Biochemist: The target is the endoribonuclease YbeY from Verrucomicrobiota.

Target sequence: MSQIQLEINNRYKQLLDPESATVTLFTAIEASGHFPIQSGELSIVFVGDPEIGQIHDDFMDDPSPTDVITFPADPEMDFAGEIIVSVDHAIRKSKELDLPLTRELSLYLVHGWLHLAGYDDLNEADRAEMRKAEQIALDLIDAHGAPVDFKLA

Starting nanobody: EVQLVESGGGLVQAGGSLRLFCAASGFTFTDYVMAWLRQAPGKRREWVAYITTKGRPKYADSVRDRFTISRDNAKNTVSLQMNSLKPEDTAIYFCAALKIYRSPGGSSIRFEMHWGQGTQVTVSS

Modelled complex:
């Protein structure tokens, strides 16, 4: 039985039905057992640059958009955490890197999960470990067998 | 070492007012975003108000124009003035302190959060 209950809120109009892809992605990571997180509800929010910039500004007095915002677990409330990702940022970055949108958006979701699993990227050594863990997680998702596909209208 | 202690909760009739206080210790108060959250029975904890390190307040839509958050950096306190209270405002109110980490060279951020034990607010109809 999964110990993580996903709550998915898609606020990005052009992103088609991301719920199935998101469930597949996190099911693969959870089933692997490589990156355990606190049990409970995991909130996933897909937004654009204006909304993620507003969240950034609300907390940091800086309206510039970010790619991922991660809020920590609260075990007393059966809450595993929250991961907020900018689809606009993923679109721009995927074009810049000449990679599929699915790869970039999956990376943002994985990055958020890894923060909840205790990984960090504030110094060079921690960043190196985060990058290795990201690659392992993406490989586990690819090997899971069910496709992860994020599509735009 | 971080300690947040809420006070000022109680029972009040609809339309009334309460002022909540949070005393903070164990950290450099001016480096933290301070917040009030609430949890109604059977519901998830929700954001009510934040006040940034620069003193700029933000509010949930449901409480905008009725609640006022403020901080006193000299006394290491944050307060929440709650006016025009409704039965829907009945909840345990928690003070929170948020430390924010920004990826070097990247654009991601994450939060570390600390919580008080909460203070009960009950609004009777």
């Amino acid at each position: 039985m999964s110990q993580i209950q996903l709550e998915i809120n898609n606020r990005y109009k052009q992103l088609l039905d991301p719920e199935s892809a998101t469930v597949t992605l996190f099911t693969a990571i959870e089933a692997s057992g490589h990156f355990p997180i606190q049990s409970g509800e995991l909130s996933i929010v897909f937004v654009g640059d204006p909304e993620i910039g507003q969240i950034h500004d609300d907390f940091m007095d800086d309206p510039s958009p970010t790619d991922v915002i991660t809020f920590p677990a609260d075990p007393e409330m059966d809450f595993a955490g929250e991961i907020i990702v900018s689809v606009d940022h993923a679109i721009r970055k995927s074009k810049e890197l000449d990679l599929p949108l699915t790869r970039e958006l999956s990376l943002y979701l994985v990055h958020g999960w890894l923060h909840l699993a205790g990984y960090d990227d504030l110094n060079e050594a921690d960043r190196a470990e985060m990058r290795k863990a990201e690659q392992i997680a993406l490989d586990l998702i690819d090997a899971h067998g069910a496709p992860v596909d994020f599509k735009l209208a | 070492e971080v300690q947040l202690v809420e006070s000022g909760g109680g029972l009040v009739q609809a339309g009334g007012s309460l002022r909540l206080f949070c005393a903070a210790s164990g950290f450099t108060f001016t480096d933290y975003v301070m917040a009030w959250l609430r949890q109604a029975p059977g519901k998830r904890r929700e954001w009510v108000a934040y006040i940034t390190t620069k003193g700029r307040p933000k509010y949930a839509d449901s409480v905008r124009d009725r609640f006022t958050i403020s901080r006193d950096n000299a006394k290491n306190t944050v307060s929440l003035q709650m006016n025009s209270l409704k039965p829907e405002d009945t909840a345990i109110y928690f003070c929170a302190a948020l430390k924010i980490y920004r990826s070097p060279g990247g654009s991601s951020i994450r939060f570390e959060m600390h919580w008080g034990q909460g203070t009960q607010v009950t609004v009777s109809s």

Structural biologist: Every structure and binding outcome here is a computed prediction, not a measurement.

Biochemist: Numbering sequentially along each chain, the first candidate is R110T in the binder's CDR3 loop. The arginine rests against target H115 and forms a salt bridge with target D120. Verdict?

Structural biologist: Predicted to be severely detrimental, so the starting design remains the incumbent. No reliable binding pose emerges. Threonine probably lacks the reach and charge to pair with that aspartate.

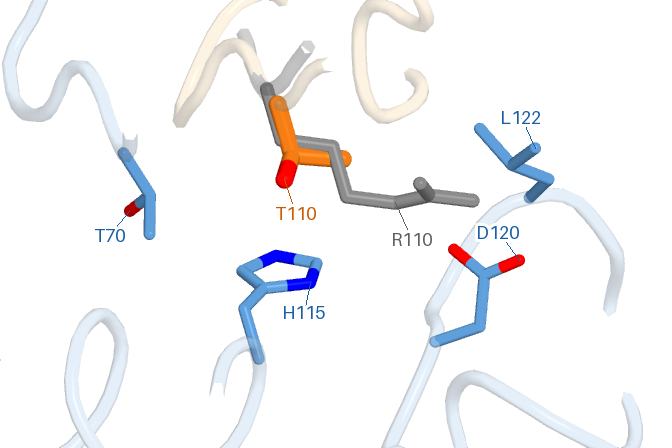
R110T near target H115 and D120, with the old side chain gray, the new one orange and target residues blue. Each close-up shows one of several predicted models, with close polar atoms joined by dashes; the discussion ignores those that don't recur across predictions.

Biochemist: With R110N replacing that same arginine, would the binder hold on more firmly?

Structural biologist: No, far less firmly in the prediction, again without a dependable pose. Asparagine can hydrogen-bond, but polarity alone apparently cannot substitute for a long, positive side chain.

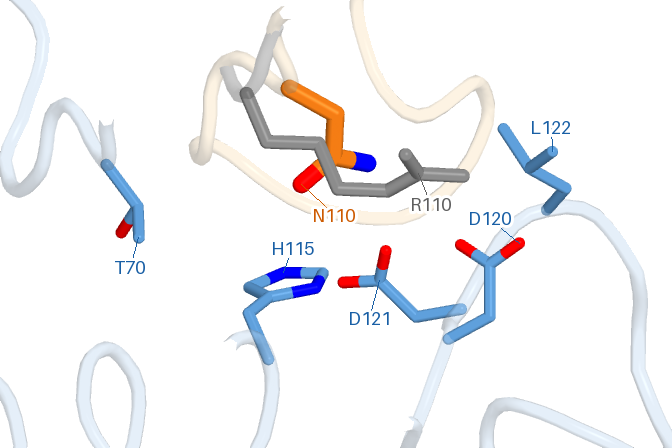
R110N near target H115, D120 and D121.

Biochemist: P104L replaces a CDR3 proline that touches target L122. Weaker or stronger?

Structural biologist: Stronger, as modelled, and it becomes the incumbent. Leucine meets target N123, E124 and R127, while its backbone hydrogen-bonds to target D121 and R127. Unlike proline, it has a backbone NH to donate, which may help alongside the broader packing.

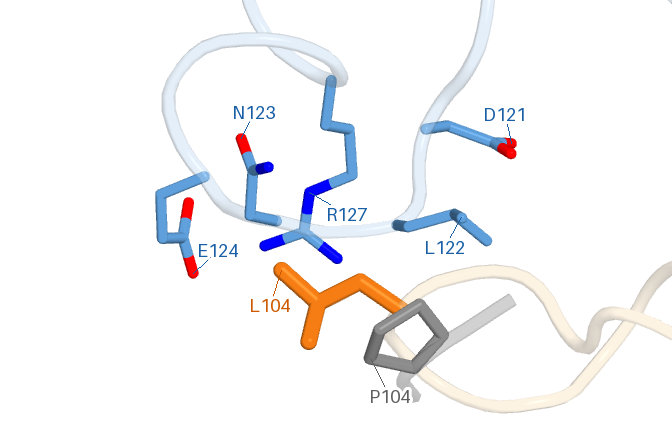
P104L with target D121, L122, N123, E124 and R127.

Biochemist: S107F and F111S come together in CDR3. The serine hydrogen-bonds to target D67; the phenylalanine nestles among target F59, I69 and F71, its backbone pairing with target T70. Verdict?

Structural biologist: Heavily detrimental by prediction, with no trustworthy pose. Losing either the serine's hydroxyl or the phenylalanine's hydrophobic packing could be responsible.

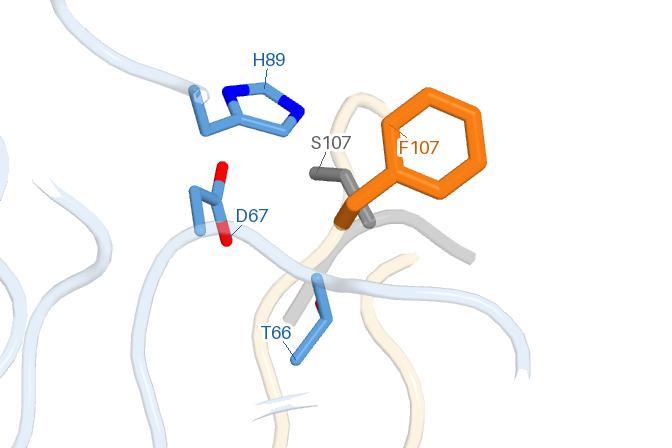
S107F near target T66, D67 and H89.

Biochemist: In CDR2, T52 touches target F59 and D61, hydrogen-bonding to the latter. Would T52N give a firmer hold?

Structural biologist: Yes, a firmer one is predicted, so it joins P104L in the incumbent. Asparagine keeps the hydrogen bond, but packing is lost here and at binder K54 and L98. The contacts don't explain the gain.

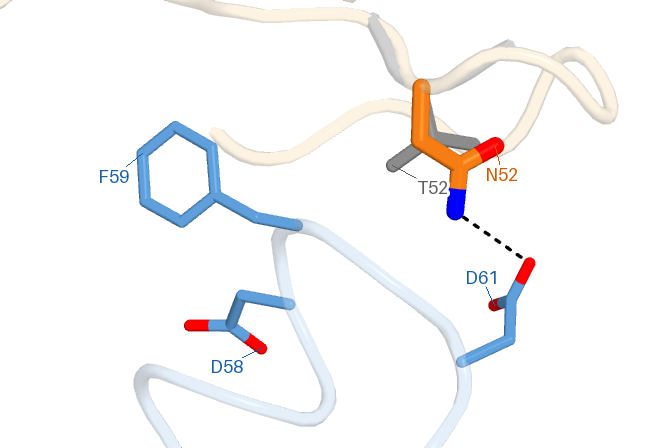
T52N with target D58, F59 and D61.

Biochemist: R102V removes a CDR3 arginine that hydrogen-bonds to target H56 and pairs with target D62's charge. Weaker or stronger?

Structural biologist: Neither, as computed, so the incumbent stays. Valine touches target M60 instead, and binder L104 loses its hydrogen bond to target R127. The arginine's polar contacts seem dispensable, or the new packing offsets their loss.

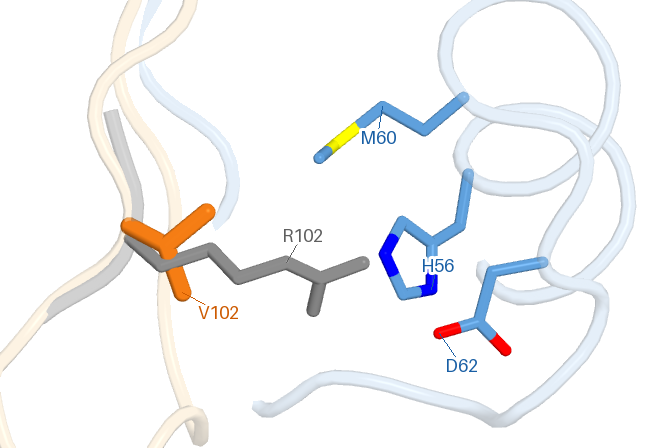
R102V with target H56, M60 and D62.

Biochemist: What is the verdict on S107T with F111Y? The serine bonds to target D67, and the phenylalanine sits against target F59, I69 and F71.

Structural biologist: Strongly detrimental, the prediction says. Threonine keeps only the backbone bond to target D67. Tyrosine retains the old contacts, but binder W47 leaves target F71 and binder I100 leaves target F59. The hydrophobic patch may be disturbed, though this candidate alone cannot assign blame.

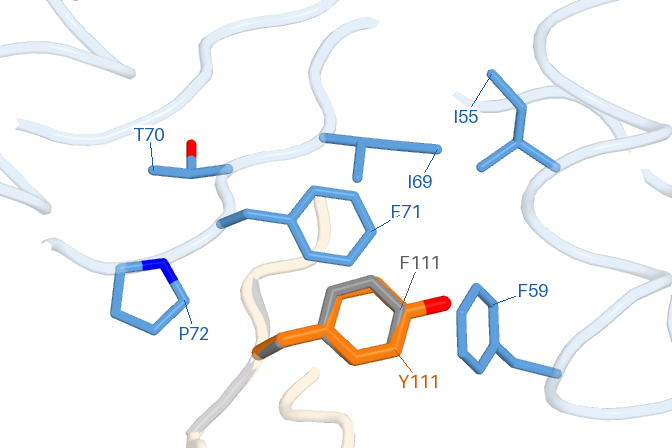
F111Y among target F59, I69, T70 and F71.

Biochemist: I100Y changes a CDR3 isoleucine lying against target F59 and M60, while F111S removes the ring beside target F59, I69 and F71. Would the pair grip more firmly?

Structural biologist: No, a much looser grip is expected, and the binder's placement is uncertain. Both candidates containing F111S fare badly, suggesting that position needs hydrophobic bulk, but neither isolates it.

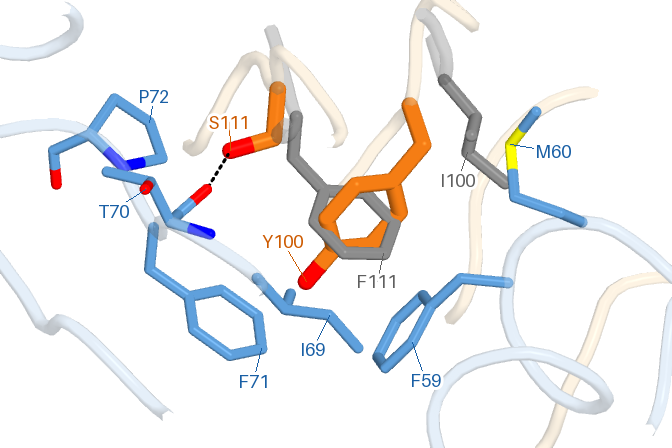
I100Y and F111S near target F59, M60, I69 and F71.

Biochemist: K54 in CDR2 only grazes target D61. Weaker or stronger with K54N?

Structural biologist: Neither, by prediction, and the lysine stays. Asparagine gains a hydrogen bond to that aspartate, perhaps worth little more than the bonds to water it displaces.

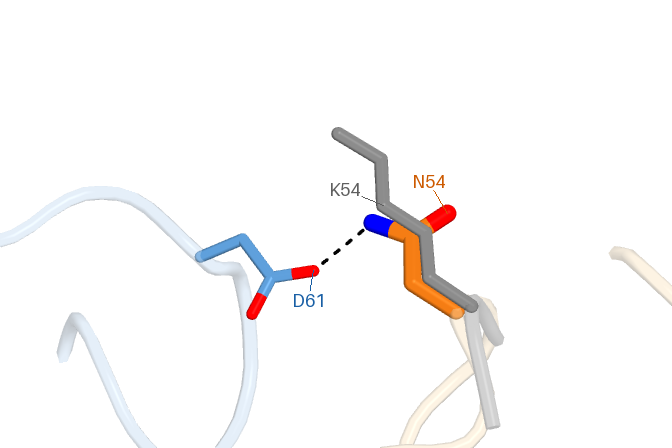
K54N beside target D61.

Biochemist: And the verdict on F111Y alone, altering the ring that contacts target F59, I69 and F71?

Structural biologist: Sharply detrimental, as modelled, even without S107T. Those contacts persist and others appear elsewhere, but binder W47 and I100 again lose target F71 and F59, respectively. The added hydroxyl probably fits poorly in these nonpolar surroundings.

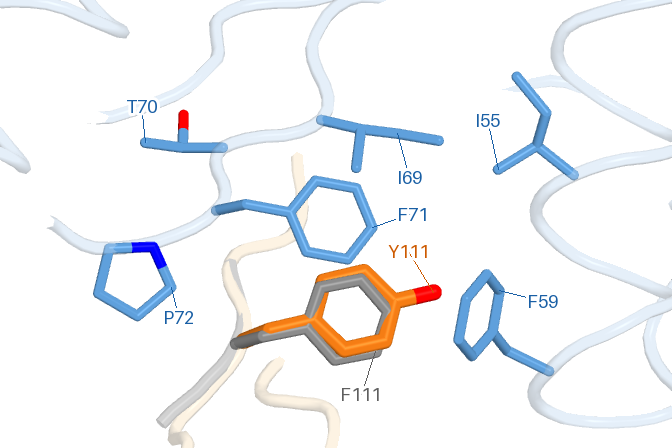
F111Y with target I55, F59, I69 and F71.

Biochemist: S108 in CDR3 touches target V68 and hydrogen-bonds to target H111. Would S108R hold the target more firmly?

Structural biologist: No, less firmly in the prediction. Arginine keeps a bond to target H111 and adds salt bridges to target D67 and E134, but loses the valine contact. Accommodating its bulk may cost more than the charge pairs return.

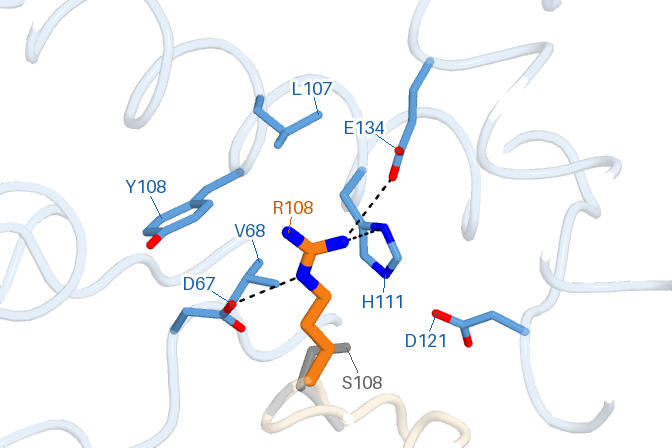
S108R with target D67, V68, H111 and E134.

Biochemist: R102Y replaces the arginine engaging target H56 and D62. Weaker or stronger?

Structural biologist: Neither; computed binding is about the same, and the incumbent stands. Tyrosine leans on that histidine and hydrogen-bonds to it, without the salt bridge. Together with the valine result, this suggests a tolerant position.

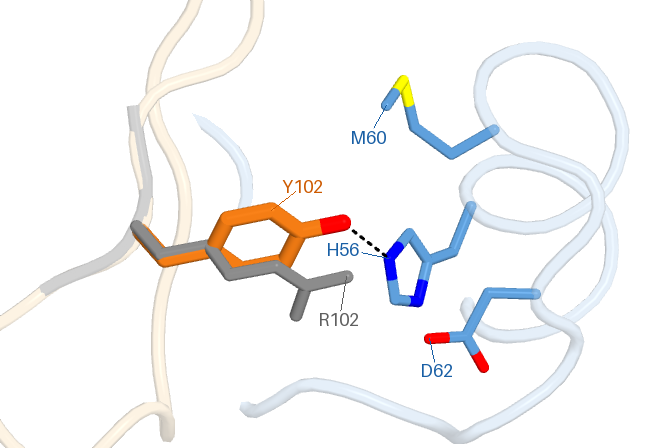
R102Y with target H56, M60 and D62.

Biochemist: L98S and L104R both alter CDR3. The first leucine just brushes target F59 and F71; the second lies along target L122, N123, E124 and R127. Verdict?

Structural biologist: Predicted to be very detrimental. Arginine turns toward target Y108 and H111, forming salt bridges with target D67 and E104. Abandoning the leucine's patch is a plausible cause, but L98S may contribute.

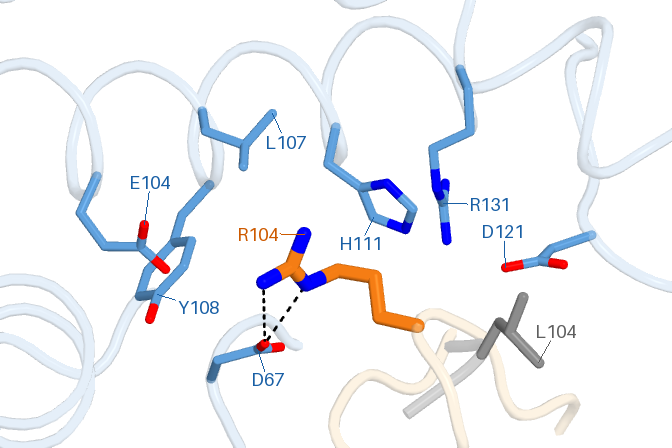
L104R near target D67, E104, Y108 and H111, with the old binder overlaid on the new pose.

Biochemist: R110K keeps a positive charge where the arginine meets target H115 and D120. Would the hold be firmer?

Structural biologist: No, less firm as modelled, though the drop is smaller than with threonine or asparagine. Lysine preserves both contacts. Charge seems to supply part of what is needed, while arginine's flat guanidinium group may pack and hydrogen-bond better.

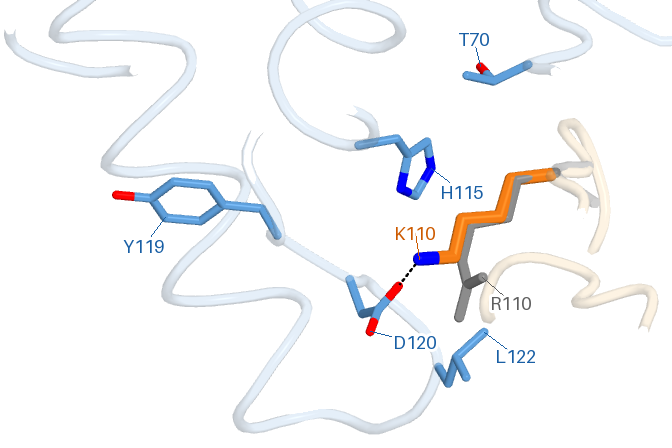
R110K with target H115, Y119 and D120.

Biochemist: S108M replaces the serine that contacts target V68 and H111. Weaker or stronger?

Structural biologist: Much weaker, by prediction. Methionine touches target D67, V68, Y108 and H111 but loses the hydrogen bond. A small polar residue probably fits best, with arginine's polar contacts partly compensating for its size in a way methionine cannot.

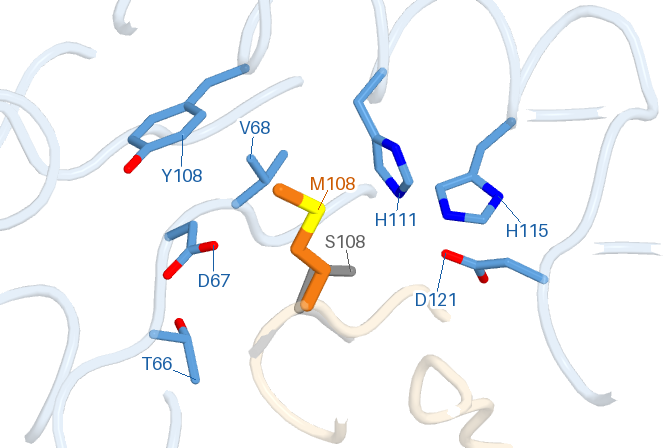
S108M with target D67, V68, Y108 and H111.

Biochemist: I109L comes with F111I in CDR3. The isoleucine contacts target M60 and I69, and the phenylalanine target F59, I69 and F71. This stretch of backbone pairs with target V68 and T70. Verdict?

Structural biologist: Beneficial in the prediction, making this the incumbent. The backbone pairing and old contacts survive, while binder L109 adds target H56 and T66, and binder I111 adds target P72. These nonpolar shapes may fill the surface better, though neither replacement can be credited alone.

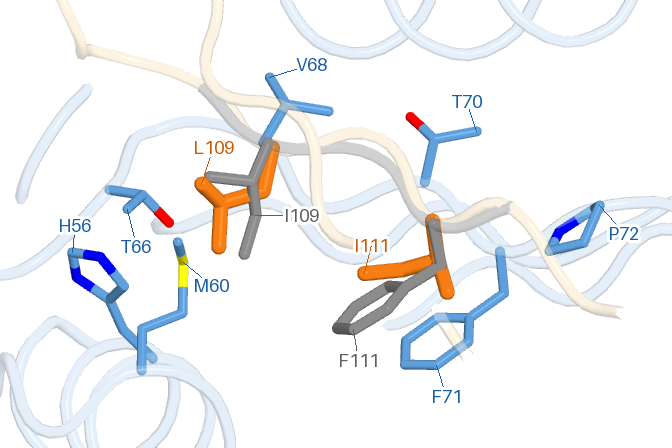
I109L and F111I with target H56, M60, T66, F71 and P72.

Biochemist: Which design ranks best overall?

Structural biologist: That one, carrying T52N, P104L, I109L and F111I. It is predicted to bind far better than the start, with a confidently modelled interface.

Its sequence: EVQLVESGGGLVQAGGSLRLFCAASGFTFTDYVMAWLRQAPGKRREWVAYINTKGRPKYADSVRDRFTISRDNAKNTVSLQMNSLKPEDTAIYFCAALKIYRSLGGSSLRIEMHWGQGTQVTVSS

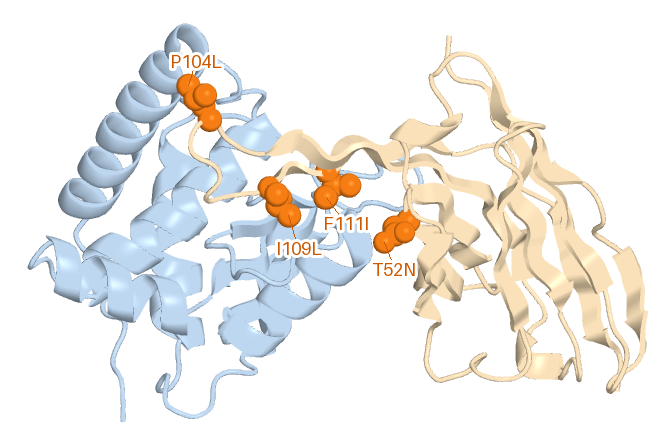
The whole final complex, with the target pale blue, the binder pale orange and side chains differing from the start as orange spheres.

Biochemist: What does this target want from a binder?

Structural biologist: The predictions favor a CDR3 that pairs its backbone with the target strand at V68 and T70 and covers target F59, M60, I69 and F71 with nonpolar side chains, here binder L109 and I111 together, supported by I100. Around that core, they prefer arginine at binder 110 facing target D120, a small hydrogen-bonding serine at binder 108, leucine at binder 104 and asparagine at binder 52. Binder positions 54 and 102 tolerate the replacements tried.

They disfavor tyrosine at binder 111, bulk at 108 and giving up arginine at 110, especially for an uncharged residue. Serine at binder 111 and arginine at 104 are also suspect, though seen only in paired replacements. Extra salt bridges do not appear to make up for a poor fit.